The target was a winged helix DNA-binding domain-containing protein from Actinomycetes, possibly a single domain of it.

Target sequence: MTGHEGRGRLDEIIHPVTRLSICGVLAAGPRWVEFSVVRDTVGVSDSVLSKQSRILEDAGYLAVRKGAIGRRPRTWFRLTDEGRTAFTEHLAWLQNAARLTAGQAPADDGDPEN

Starting minibinder: QIPIYDLFLMAIAEARSLKQIVKILLIKRRAEDKFNESGDEYLTEEQRRELLEEYRKALEEDQ

In silico complex, binder last:
Amino acid sequence: MTGHEGRGRLDEIIHPVTRLSICGVLAAGPRWVEFSVVRDTVGVSDSVLSKQSRILEDAGYLAVRKGAIGRRPRTWFRLTDEGRTAFTEHLAWLQNAARLTAGQAPADDGDPEN
Amino acid sequence: QIPIYDLFLMAIAEARSLKQIVKILLIKRRAEDKFNESGDEYLTEEQRRELLEEYRKALEEDQ
């Protein structure tokens, strides 16, 4: 009976552009994406990615796999099923909100006072 | 604030694929870094045009 109104759901954990971008990269990529690939694609520092990915992991949206090749630690990321669902619903909300705003804005190509 | 967010909203509203969405998100994130690094400057007309061009290119890919 109660259903979504077809407009997705805002997720405040995913909404900040850095975490949203991390989710997007993971959703667009294959199964597991290495830390350095995510870092370089999103364009953040190691410390920023570590902090932001931890927030996503704590929310249950991101799985982390750690390993070592020799003595070099390696980290890989993947969206969980829950994370992928939350991201998809957040994108639906974002796109709907963006389309409503564009429909309400005055003609964006013009800024005519006259 | 300069309406940098409005350019993002227009682009994200037009995106039709996850790949387009991801490109738009990355453009937005890089633009915010550039704005923060320049400190107290808002977008000039040139910066606005460059950003709009980046979004247009992201939307035109895969056509």

Every structure and binding outcome here was computed rather than measured.

Round 1 combined L9->E and L26->Q. Binder L9, in helix 1, had rested on target A98 and T101, and L26, in helix 2, on target T41. Scored against the target, the variant showed a large loss in predicted affinity. It could not be placed reliably. Polar groups may have suited these small, partly nonpolar surfaces poorly, though neither replacement could be blamed individually.

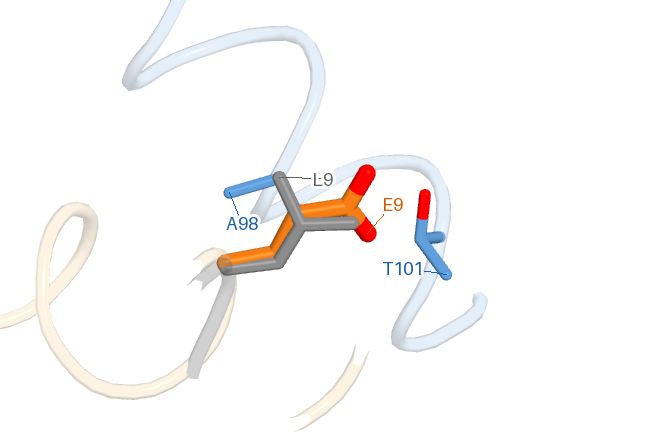
L9->E beside target A98 and T101, with the old side chain in gray, the new one in orange and target residues in blue. These views use one predicted model apiece and draw its polar contacts as dashes; the discussion ignores those that don't recur across predictions.

Round 2 made L18->A, L25->F and K28->E, all in helix 2. Binder L18 had touched target A27, A28 and F87, while L25 met target L20 and K28 met target V17. Predicted binding strength seemed far lower than for the template, the best design so far. No dependable pose emerged. A shortened side chain, a bulky ring and a reversed charge could each have disturbed this helix's fit.

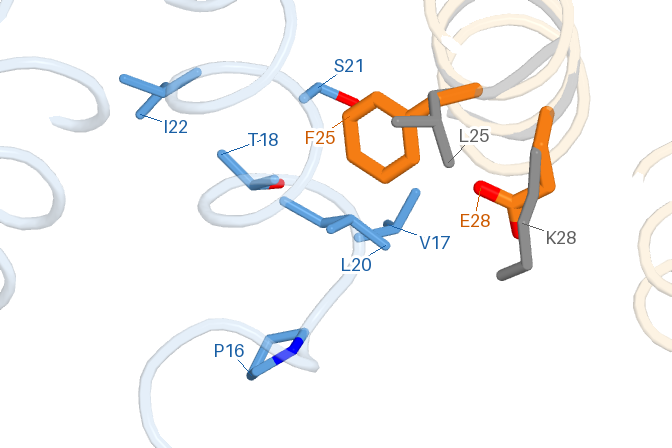
L25->F and K28->E, laid onto the earlier design's pose, near target V17, L20 and S21.

Round 3 considered R29->H alone. Binder R29, in helix 2, had lain against target V17, T18, V42 and V44 and hydrogen bonded to the backbone of target V42 and G43. The replacement was predicted to worsen binding sharply, and left the pose uncertain. Histidine probably could not reach that backbone and, among these particular neighbors, found too little in exchange.

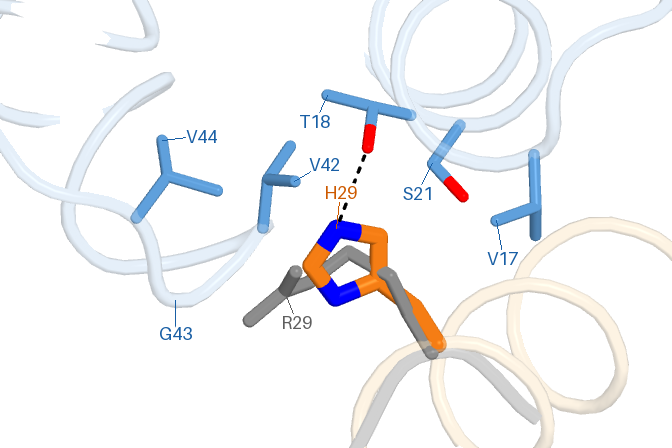
R29->H with target V17, T18, S21 and V42 to V44.

Round 4 scored L9->N, V22->T and D33->Y. Binder L9 had covered target A98 and T101. In helix 2, V22 sat over target G24 and D33 grazed target G43. The predicted verdict was a large loss, with no trustworthy pose. Threonine keeps valine's shape but adds a hydroxyl, which may have been costly to bury against glycine, though the other replacements could equally have been responsible.

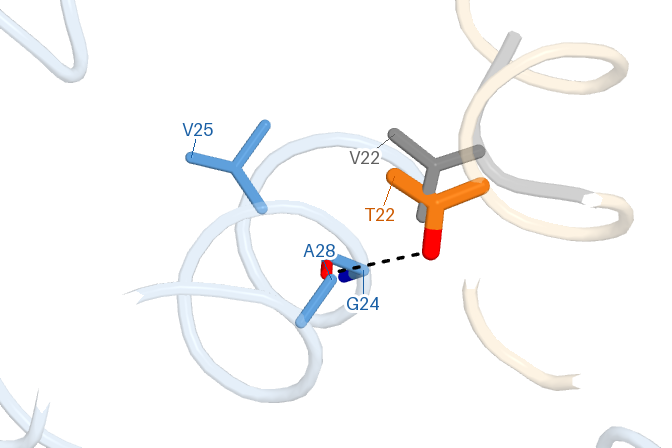
V22->T with target G24, V25 and A28.

Round 5 paired R29->I with E32->Q in helix 2. Binder R29 had bridged target V17 and T18 to the stretch from V42 to V44, whereas E32 only brushed target V17. The variant's modelled grip loosened greatly, and its placement became unreliable. Isoleucine's side chain cannot form hydrogen bonds, which made it the likelier culprit, but it was not tested alone.

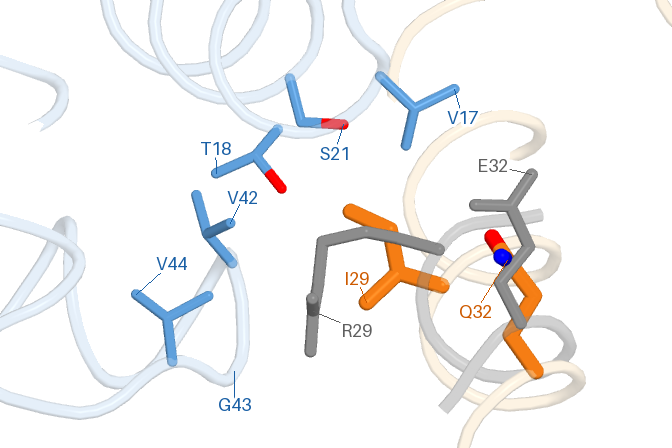
R29->I and E32->Q with target V17, T18, S21 and V42 to V44.

Round 6 tried L18->V, at the binder leucine that lay on target A27, A28 and F87. Scored against the target, this variant suffered a large loss in computed affinity. No convincing complex formed in the model. Valine is nonpolar too, but it is shorter and branches next to the backbone, so the site seemed to require shape as well as hydrophobicity.

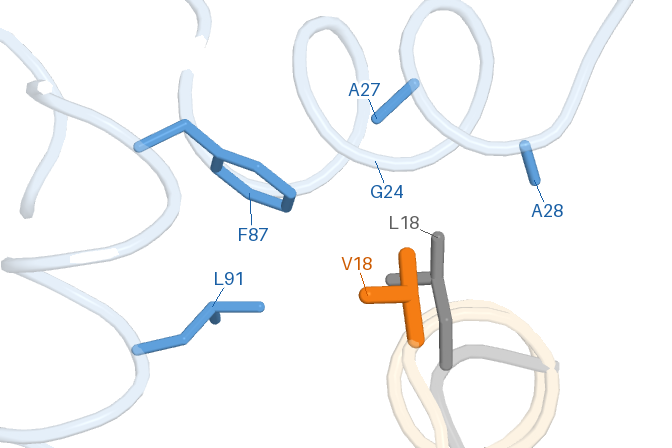
L18->V with target A27, A28, F87 and L91.

Round 7 tried L9->T, where the binder leucine had met target A98 and T101. Predicted binding strength seemed about level with the template, and the replacement was not kept. T9 touched the same residues, and the backbone of binder A15 gained a hydrogen bond to target R99. Threonine's methyl group may have been enough for this surface, so some polarity was apparently tolerable here.

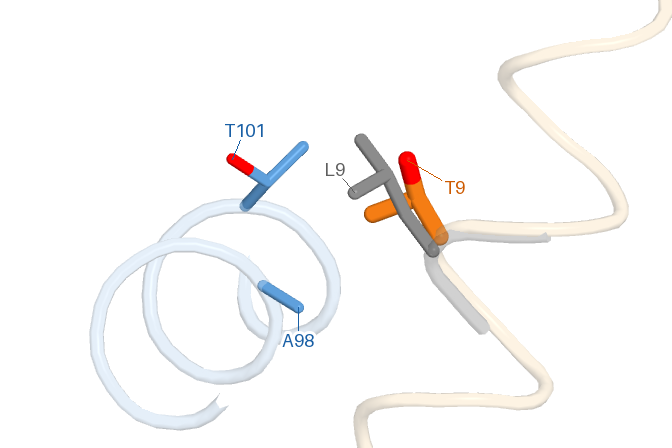
L9->T with target A98 and T101.

Round 8 considered L18->F, a ring in place of the binder leucine facing target A27, A28 and F87. It was expected to worsen binding severely, and gave no credible pose. Phenylalanine may have been too large or rigid to settle against the alanines. Together with the valine result, this suggested a narrow preference for leucine's dimensions.

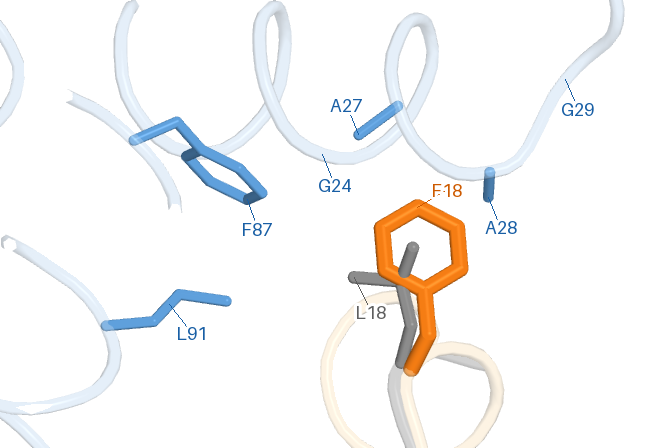
L18->F, laid onto the earlier design's pose, with target A27, A28, F87 and L91.

Round 9 scored F8->I together with L18->F. Binder F8, in helix 1, had leaned on target L94, and L18 on target A27, A28 and F87. The computed verdict was a large loss, and the binding position was unresolved. Since L18->F had done as much by itself, the round revealed little about position 8.

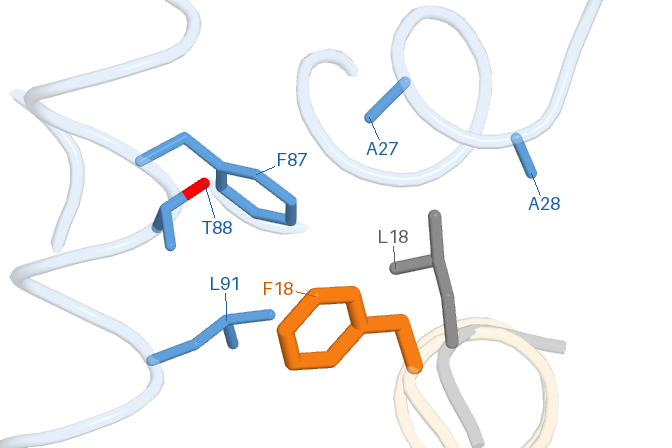
L18->F from the paired variant, laid onto the earlier design's pose, with target A27, A28, F87 and L91.

Round 10 made L9->V, A13->V and L25->F. Binder L9 had touched target A98 and T101, and L25 target L20. A13, in helix 1, had contacted target A98 and R99, its backbone hydrogen bonding to the latter. The predicted grip loosened greatly, leaving no reliable pose. Valine resembles the threonine tolerated at position 9, so added bulk at 13 or 25 seemed the more plausible cause.

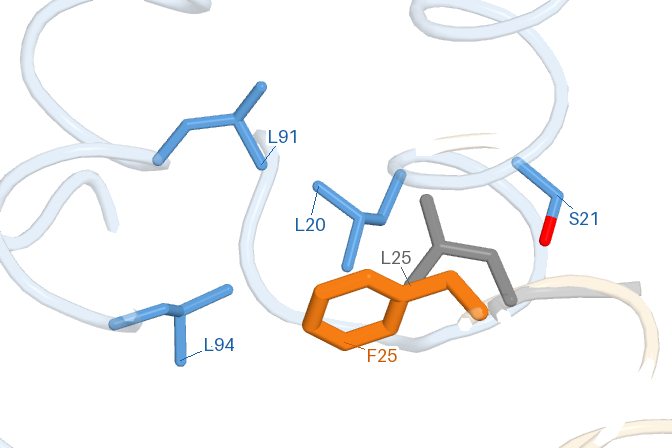
L25->F with target L20, S21, L91 and L94.

Round 11 made I12->M, A15->I and E32->D. Binder I12, in helix 1, and A15, in the following loop, had each hydrogen bonded to target Q95 through the backbone, while E32 skimmed target V17. Scored against the target, the variant showed a steep loss in predicted affinity and could not be positioned with confidence. Longer or bulkier side chains may have crowded the approach to Q95, though the replacements were not separated.

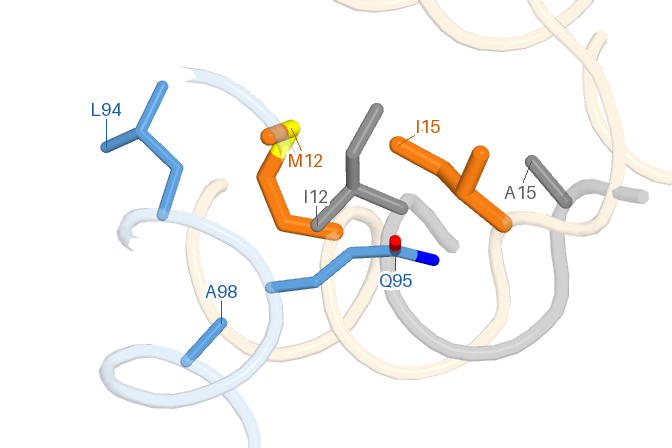
I12->M and A15->I with target L94, Q95 and A98.

Round 12 tried L25->I, at the helix 2 leucine that touched target L20. Predicted binding strength seemed higher than for the template, and this variant took its place. I25 met both target L20 and S21. Elsewhere, binder I12 gained contact with target Q95 and A98 and binder L26 with target V42, while binder L18 lost target F87. Moving the branch nearer the backbone, with no change in size, may have let both helices seat more closely.

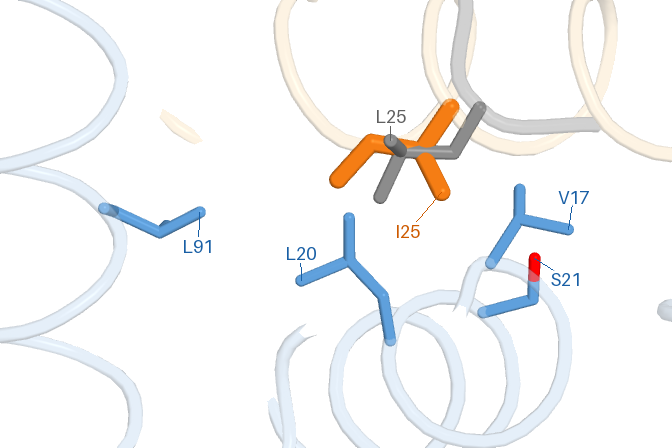
L25->I with target V17, L20, S21 and L91.

Round 13 considered A13->G with A15->S. Binder A13 had touched target A98 and R99 and made a backbone hydrogen bond to R99, and A15 had made one to target Q95. The pair was predicted to improve binding and was carried into the template. G13 now only grazed target A98, and S15 target Q95. Binder I12 also lost its hydrogen bond to Q95, binder L26 its contact with target T41, and binder R30 its hydrogen bond to the T41 backbone. These losses did not explain the gain, and neither replacement could be credited alone.

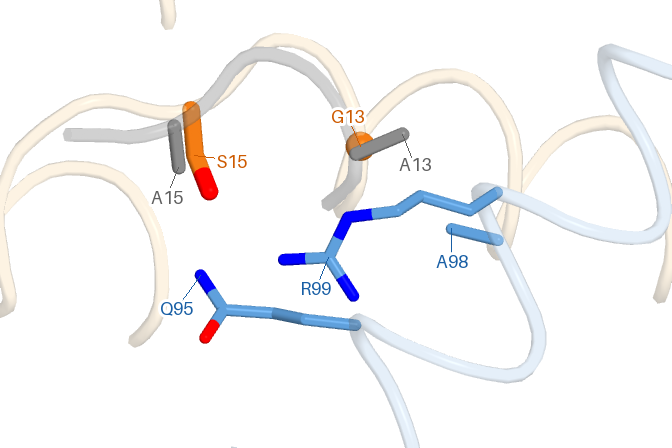
A13->G and A15->S with target Q95, A98 and R99.

Round 14 scored E14->Q and L18->A. Binder E14, in helix 1, had no persistent contact with the target, while L18 still rested on target A27 and A28. The predicted verdict was a large loss, without a dependable pose. Cutting leucine back to a methyl group probably left a gap, in keeping with the earlier results at position 18, although E14->Q may have contributed.

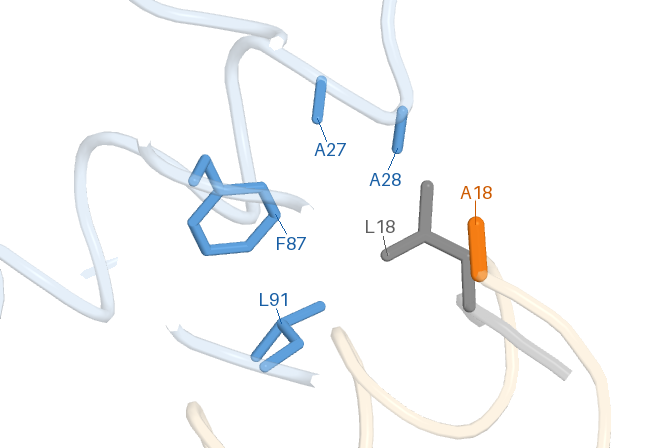
L18->A with target A27, A28, F87 and L91.

Round 15 paired F8->I with E32->I. Binder F8 had covered target L94, and E32 had made only glancing contact with target V17. The modelled grip loosened greatly, and no clear placement survived. Isoleucine may have covered L94 less well than the ring did, or removing the charge at 32 may have mattered.

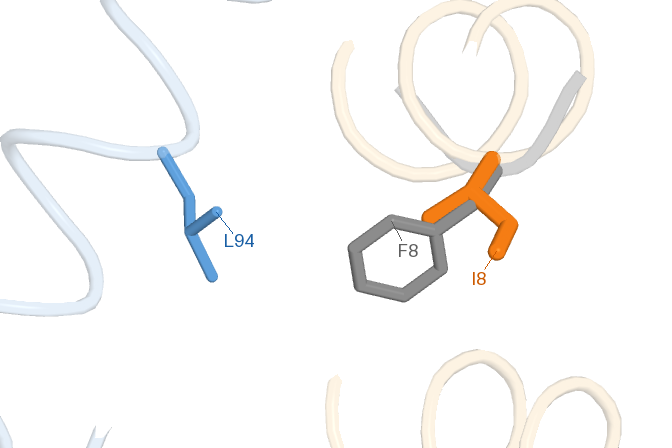
F8->I, laid onto the earlier design's pose, with target L94.

Round 16 made K28->Y, R29->H and Y55->F. Binder K28 had touched target V17. R29 touched target V17 and V42 and hydrogen bonded to the backbone of target V42 and G43, while Y55, in helix 3, made no lasting target contact. Scored against the target, the variant showed a gain in predicted affinity and became the template. Y28 stayed on V17. H29 lay against target V17, T18 and S21 and hydrogen bonded to T18 and S21, and binder L26 gained target V25.

R29->H alone had been predicted to do great harm in round 3, so its effect appeared to depend on context. The neighboring tyrosine or the earlier I25 may have helped position histidine by the target's hydroxyl groups, but no variant isolated the cause.

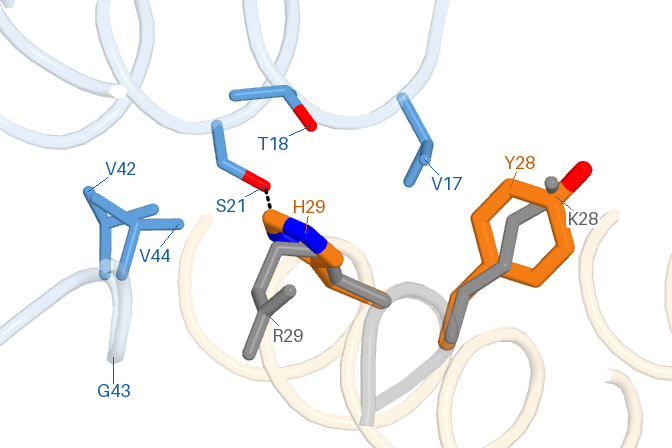
R29->H and K28->Y with target V17, T18, S21 and V42 to V44.

This design was the best overall, carrying A13->G, A15->S, L25->I, K28->Y, R29->H and Y55->F. It was predicted to bind far better than the starting design, with a confidently modelled interface.

Final minibinder: QIPIYDLFLMAIGESRSLKQIVKIILIYHRAEDKFNESGDEYLTEEQRRELLEEFRKALEEDQ

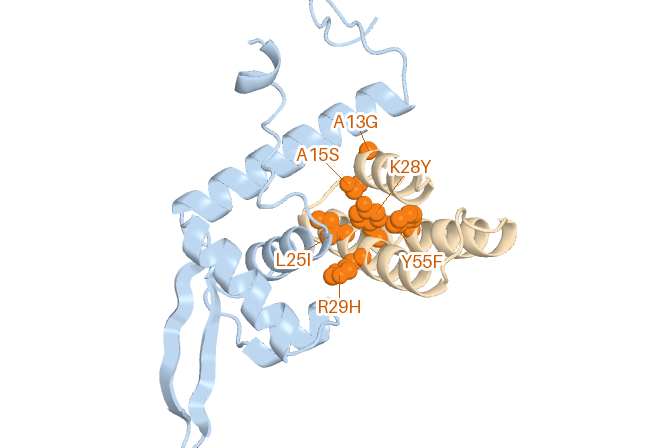
The whole final complex, with the target in pale blue, the binder in pale orange and side chains that differ from the start as orange spheres.

The predictions favored a largely nonpolar face along binder helix 2: L18 on target A27 and A28, I21 on target L91, V22 over target G24, I25 on target L20 and S21, and L26 on target V25. Shape mattered, with leucine preferred over valine or phenylalanine at 18 and isoleucine over leucine at 25. Further along, they favored Y28 on target V17 together with H29 hydrogen bonding to target T18 and S21, within the final combination.

In binder helix 1, the favored arrangement put Y5 on target H15, F8 on target L94, I12 on target L94 and Q95, and L9 on target A98, with threonine tolerated at 9 in the starting design. Small residues were favored at 13 and 15.

The predictions argued most directly against resizing L18 or introducing H29 into the starting design by itself. More tentatively, since these were only tried in combination, they disfavored phenylalanine at 25, isoleucine at 8 or 29, added bulk at 13 or 15, and polar side chains at 22 or 26.